# Substitutions in a nanobody against an acylphosphatase

Target, the acylphosphatase from Actinomyces graevenitzii: MRGIHAYISGRVQGVGFRYSCHQEALKYQLSGSVRNLDDGRVEVWAAGDSALMARFITWLGHGPRWAHVTDVELRELSQVQTELLRRQGEFKYGN

Starting nanobody (VHH): EVQLVESGGGLVQAGGSLRLSCAASGSISSYYAMRWYRQAPGKQRELVASIYSDGDIDYVDSVKGRFTISRDNAENTLYLQMNSLKPEDTAVYYCWDLRSGDRGRLYWGQGTQVTVSS

Residues are numbered sequentially along each chain, not by an antibody scheme. The site combines a helical face of the target (A54, R55, I57, T58, G61, H62), a strand running from T70 to E76, and nearby loop residues such as W66.

In the starting design, the binder's CDR2 aspartates face target R55, while Y32, Y52, W96 and L98 lie against the helix and the adjoining strand. CDR3 runs along that strand, and framework residues Y37 and Q44 meet target H62 and W66.

All structures and binding outcomes here are computed, and none has been measured. Each mutant is built on and compared with the best design so far, which I call the parent. Substitutions are always in the binder.

## D54Y

Benchmarked against the parent, D54Y ranks far lower for predicted binding. In the parent, this CDR2 aspartate forms a salt bridge with target R55. With tyrosine there, the model cannot place the binder with confidence, so there are no new contacts to read. The likely cost is the loss of a compact negative charge beside the arginine. D54 stays.

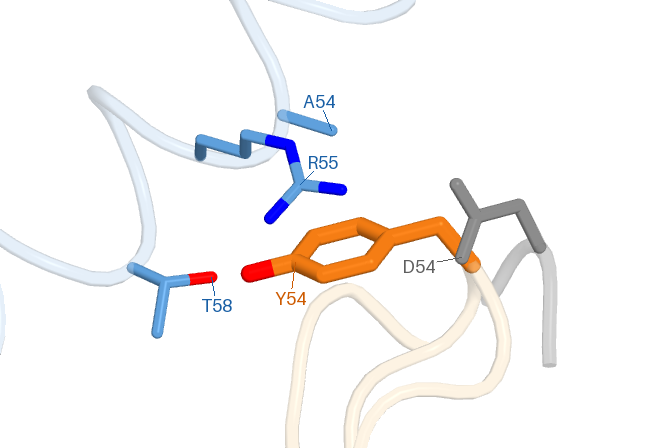
D54Y with target A54, R55 and T58; in the close-ups the old side chain is gray, the new one orange and the target's residues blue. Each close-up shows one of several predicted models, with close polar atoms joined by dashes; the description keeps to bonds found in a majority of the models.

## D58E

The predicted binding verdict for D58E: improved. Binder D58, also in CDR2, makes its own salt bridge to target R55, whereas the longer glutamate has no lasting contact with the target. The contacts do not explain the gain. They do suggest that this bridge is dispensable, perhaps because binder D54 and D56 already serve the same arginine. This mutant becomes the parent.

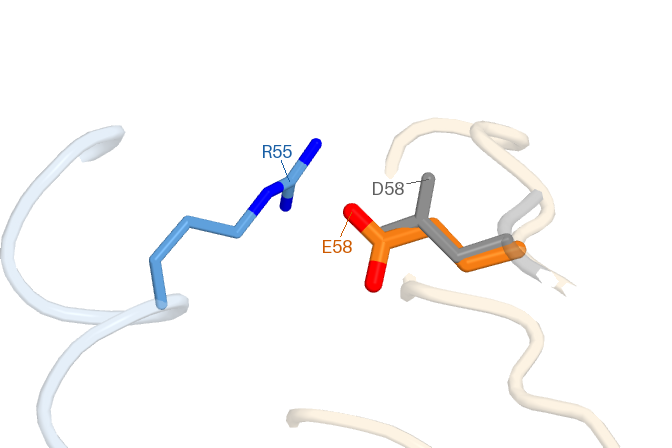
D58E shown with target R55.

## G104A

G104A is one to drop, as it is predicted to bind much worse. G104 in CDR3 forms a backbone-to-backbone hydrogen bond with target L74. Alanine keeps that bond and adds packing against L74, and binder Y32 picks up a hydrogen bond to target R2.

On contacts alone you would expect a gain. One possible reading is that the loop needs a backbone shape here that glycine adopts easily and a residue with a side chain does not.

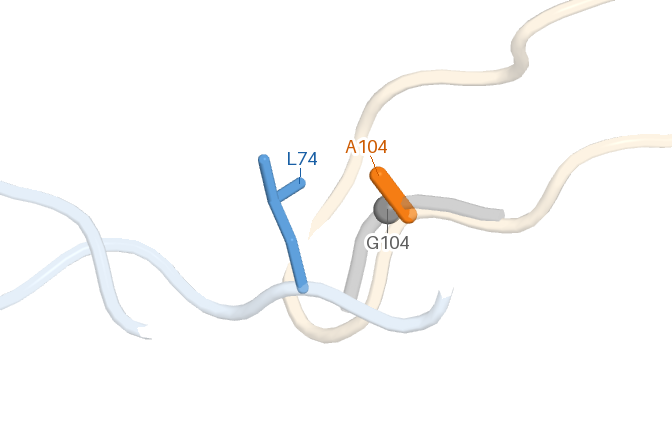
G104A shown with target L74.

## Y31F + D102P

Y31F + D102P yields a binder expected to grip the target more firmly than the parent does. Position 31 in CDR1 makes no persistent target contact as either tyrosine or phenylalanine. In CDR3, D102 only grazes target L74, R75 and E76, while P102 forms a backbone hydrogen bond with E76.

Proline may hold the loop in a shape that suits the strand, and it also removes a negative charge near a target glutamate. Since the two substitutions come together, neither can take the credit alone. Both go into the new parent.

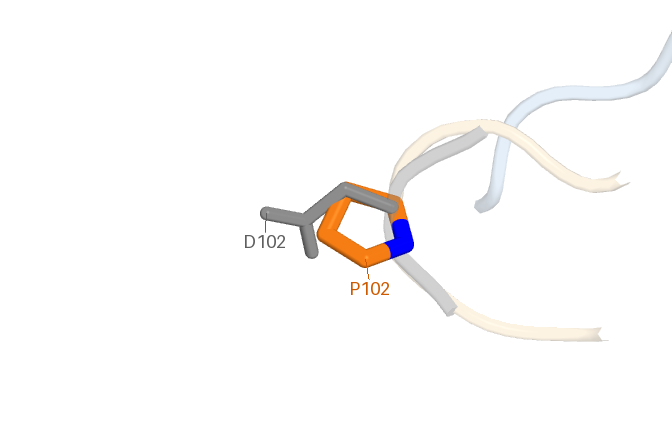
Close-up of D102P, with no target residue near enough to be drawn.

## R35H

Set against the parent, R35H ranks far lower in modelled binding. R35, at the end of CDR1, only brushes target T58 and H62 in this parent, and the histidine mutant has no reliable docked arrangement. Such light contact does not account for so large a loss. The arginine may matter through its charge or by supporting neighbouring binder side chains, and it is retained.

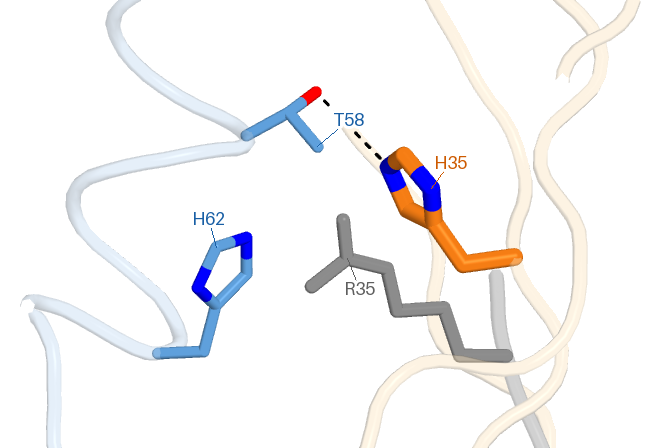
R35H shown with target T58 and H62.

## G104Y

For G104Y, the computed binding verdict is much worse. The parent's glycine bonds to the backbone of target L74, but with tyrosine the model settles on no trustworthy complex. Alanine is already costly here, so the ring's bulk is probably not the whole problem. The position seems to object to having a side chain at all, and the parent stands.

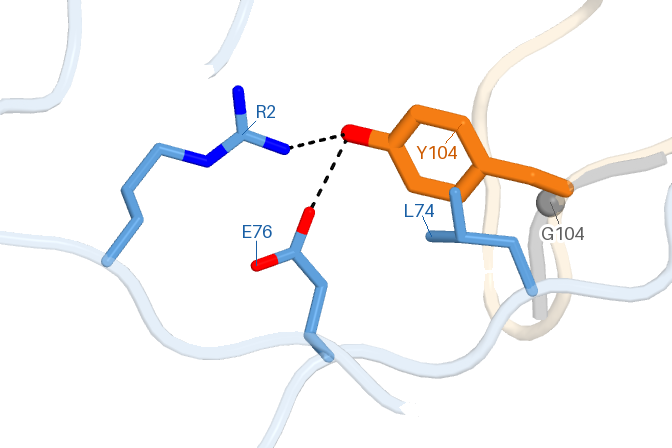
G104Y shown with target R2, L74 and E76.

## Y32N + L106R

Y32N + L106R is dropped, with far weaker predicted binding. Y32 in CDR1 rests on target A54, I57 and L74, a hydrophobic patch between helix and strand. Asparagine keeps only the I57 contact and adds a hydrogen bond to target R2. L106 in CDR3 packs against target D71 and V72 and pairs with the V72 backbone. Arginine instead hydrogen-bonds to the backbone of target G61, V69 and T70, and lies against T70.

The changes spread. Binder R35 now packs against target T58, and binder S100 against L74 with a hydrogen bond to E76. Meanwhile binder Y37 loses target H62, and P102 loses its backbone bond to E76. The new contacts apparently fail to repay the lost hydrophobic packing and strand pairing, though the blame cannot be divided between the substitutions.

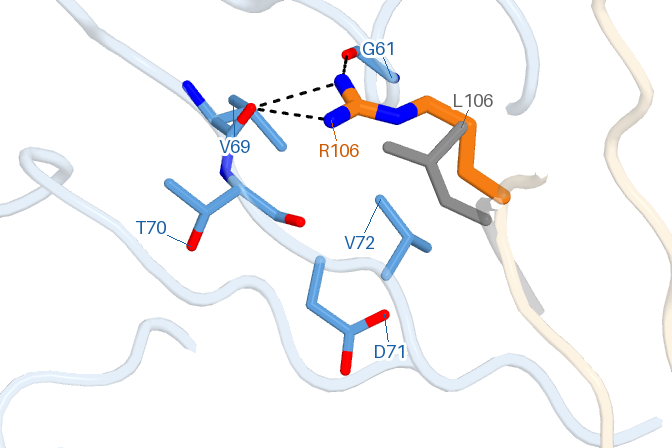
L106R shown with target G61, V69, T70, D71 and V72.

## Y32L + R103Q

Y32L + R103Q gives a binder predicted to hold the target far less firmly than the parent. Y32 covers target A54, I57 and L74, while R103 in CDR3 makes only glancing contact with L74 in this parent. The mutant cannot be docked convincingly. Leucine is hydrophobic but may lack the reach and flat face of the ring. Losing R103's charge near an acidic strand could also contribute, and neither substitution is kept.

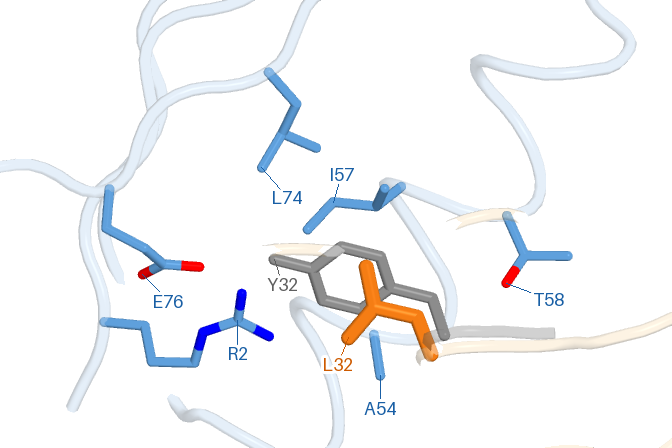
Y32L shown with target R2, A54, I57, T58, L74 and E76.

## G104W

Compared with the parent, G104W ranks far lower for predicted binding. Tryptophan replaces the glycine that bonds to the target's L74 backbone, and no dependable binding geometry emerges. Small and large replacements have now both fared badly, which supports the idea that CDR3 needs glycine's conformational freedom to lie along the strand. G104 stays.

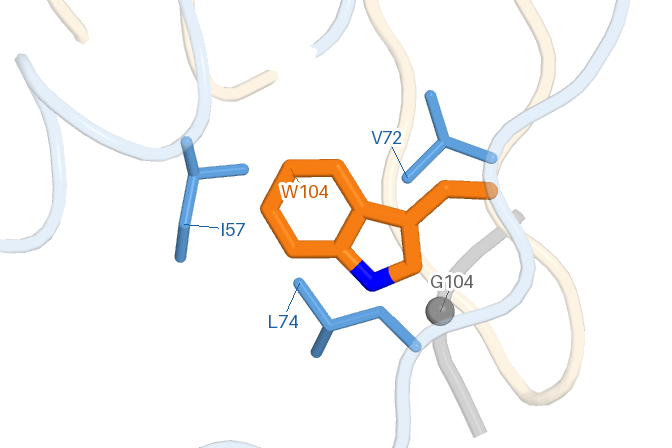
G104W shown with target I57, V72 and L74.

## Y32L + G104S

The modelled verdict on Y32L + G104S is much worse binding. Both original residues meet target L74, Y32 through packing and G104 through its backbone, and the mutant's placement is too uncertain to describe. The result fits the other substitutions at 104, so serine alone could be responsible. It therefore says little about leucine at 32. The parent is unchanged.

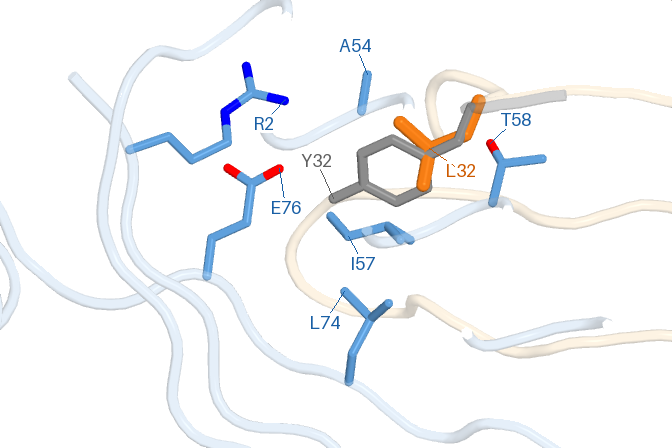
Y32L, with the mutant laid onto the parent's pose, shown with target R2, A54, I57, T58, L74 and E76.

## R35L

R35L is a drop, expected to bind far worse. Again the arginine's light touch on target T58 and H62 gives way to a complex the model cannot position reliably. Neither a polar ring nor an aliphatic side chain stands in for it, which points to arginine's length or charge, although the contacts cannot say how. A residue that hardly meets the target is not necessarily free to change.

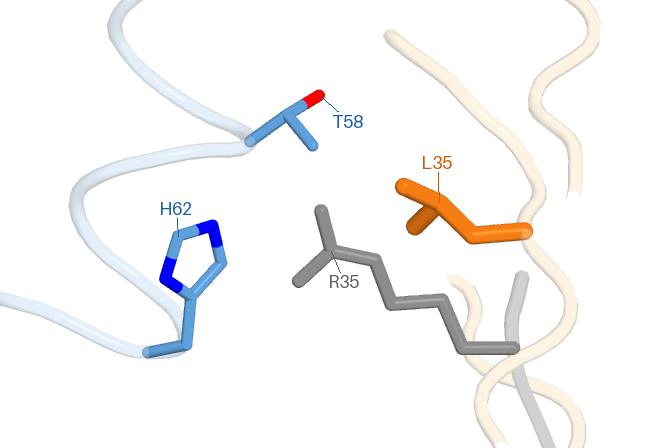
R35L shown with target T58 and H62.

## E58Y

E58Y yields a binder modelled to grip less firmly than the parent. Neither glutamate nor tyrosine at this CDR2 position holds a stable target contact, so no lost bond explains it. A negative charge in the general vicinity of target R55 may help at a distance, though that would not explain why glutamate beats aspartate. E58 is kept.

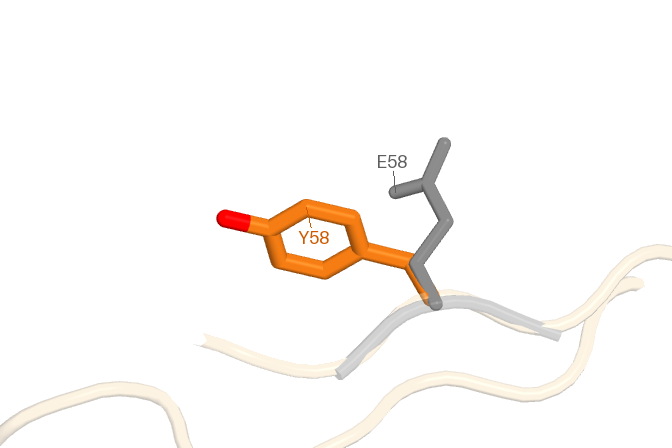
Close-up of E58Y, with no target residue near enough to be drawn.

## L106I

Next to the parent, L106I ranks far lower in computed binding. Leucine packs against target D71 and V72 and hydrogen-bonds to the V72 backbone, while the isoleucine mutant finds no credible placement. The two are isomers, so hydrophobicity alone is evidently insufficient. Isoleucine branches right beside the backbone, which may spoil the close fit against the strand. L106 stays.

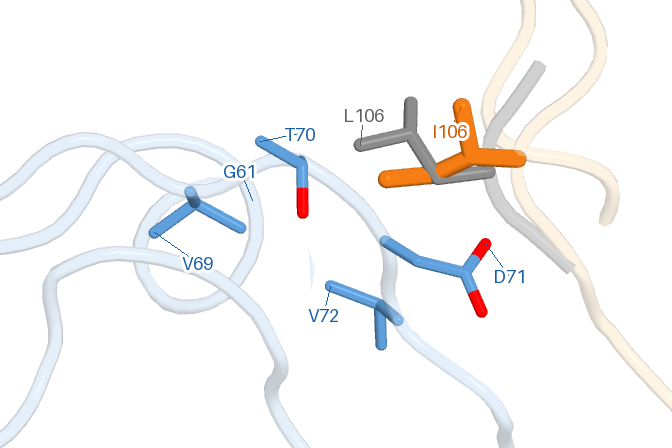
L106I shown with target G61, V69, T70, D71 and V72.

## G101H

The predicted verdict for G101H: binding worsens. G101 in CDR3 just skims target E76, and histidine makes no consistent contact in its place. Binder P102 loses its backbone bond to E76, and binder W108 loses a hydrogen bond it makes in this parent to the target's T70 backbone. A side chain at 101 probably shifts the loop against the strand, so the glycine is retained.

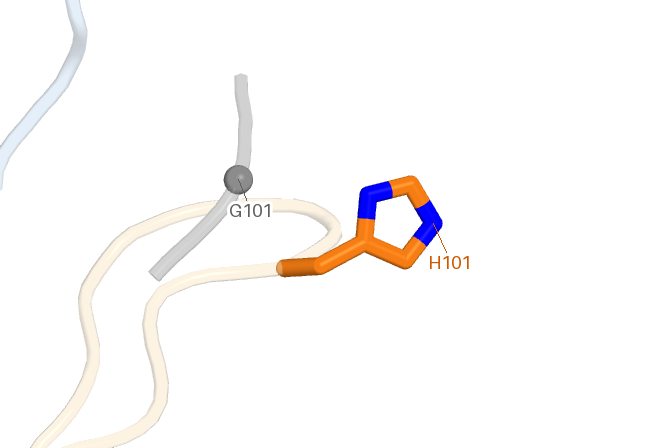
Close-up of G101H, with no target residue near enough to be drawn.

## M34L

M34L is a keeper, predicted to bind better. Neither methionine nor leucine at this CDR1 position has a sustained target contact, and the one interface change is the loss of binder W108's bond to the target's T70 backbone. The contacts leave the gain unexplained. This position usually points into a nanobody's core, so leucine may steady CDR1 from within. The W108 bond looks expendable, and this mutant becomes the parent.

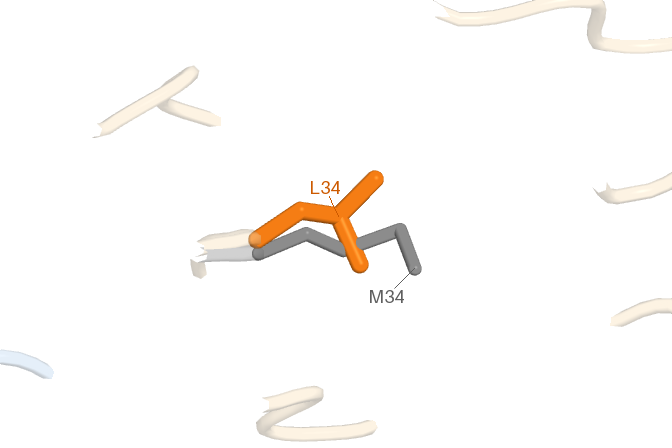
Close-up of M34L, with no target residue near enough to be drawn.

## Y52W + D54Q

Y52W + D54Q produces a binder expected to hold on far less firmly than the parent. In CDR2, tryptophan packs against target R55 and T58 as Y52 does. Neutral glutamine, however, loses D54's salt bridge to R55 and makes no regular contact instead. Together with D54Y, this makes the missing charge the likelier cause, but Y52W is never tested alone. Neither is carried forward.

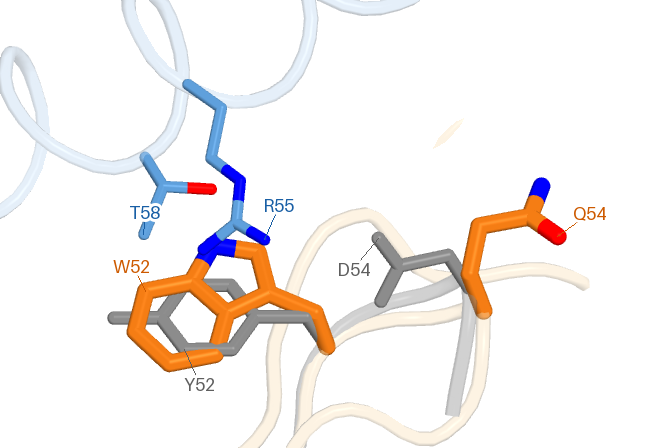
Y52W + D54Q shown with target R55 and T58.

## The final design

The best design overall is the starting nanobody with Y31F + M34L + D58E + D102P: EVQLVESGGGLVQAGGSLRLSCAASGSISSFYALRWYRQAPGKQRELVASIYSDGDIEYVDSVKGRFTISRDNAENTLYLQMNSLKPEDTAVYYCWDLRSGPRGRLYWGQGTQVTVSS

Its predicted binding is far better than that of the start, and its interface is modelled with confidence. Of the substituted residues, only P102 makes a steady target contact.

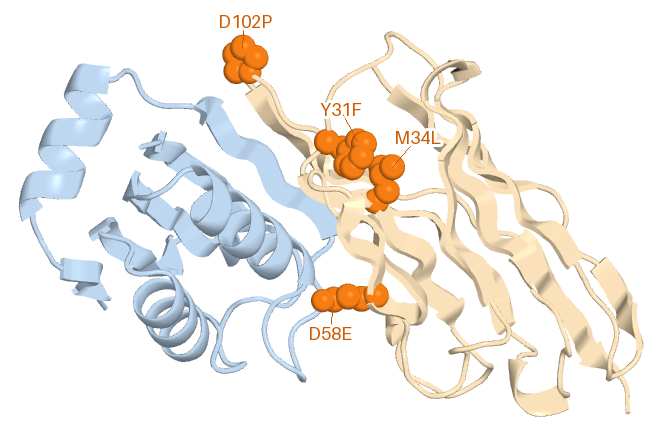
The whole final complex, with the target pale blue, the binder pale orange and the side chains that differ from the start as orange spheres.

## What this target wants from a binder

The predictions favor negative charge facing target R55, supplied by binder D54 and D56, with the support for D54 the most direct. Over the helix and the adjoining hydrophobic patch, they favor keeping aromatic Y32, Y52 and W96 alongside A33 and L98, while Y37 and Q44 cover target H62 and W66. Of these packing residues, only Y32 and Y52 are varied, and never alone.

Along the strand, they favor a CDR3 that pairs backbone to backbone: P102 with target E76, G104 with L74 and L106 with V72. Binder R105 adds salt bridges to target D71 and E73. Position 104 appears to need glycine and 106 the particular shape of leucine. Away from steady contact, the preferred residues are leucine at 34, arginine at 35, glutamate at 58 and glycine at 101.

The models argue against neutralizing D54, replacing R35, adding side chains at the CDR3 glycines tested, or assuming that isoleucine can replace L106. They also warn against choosing a substitution just because it adds a contact.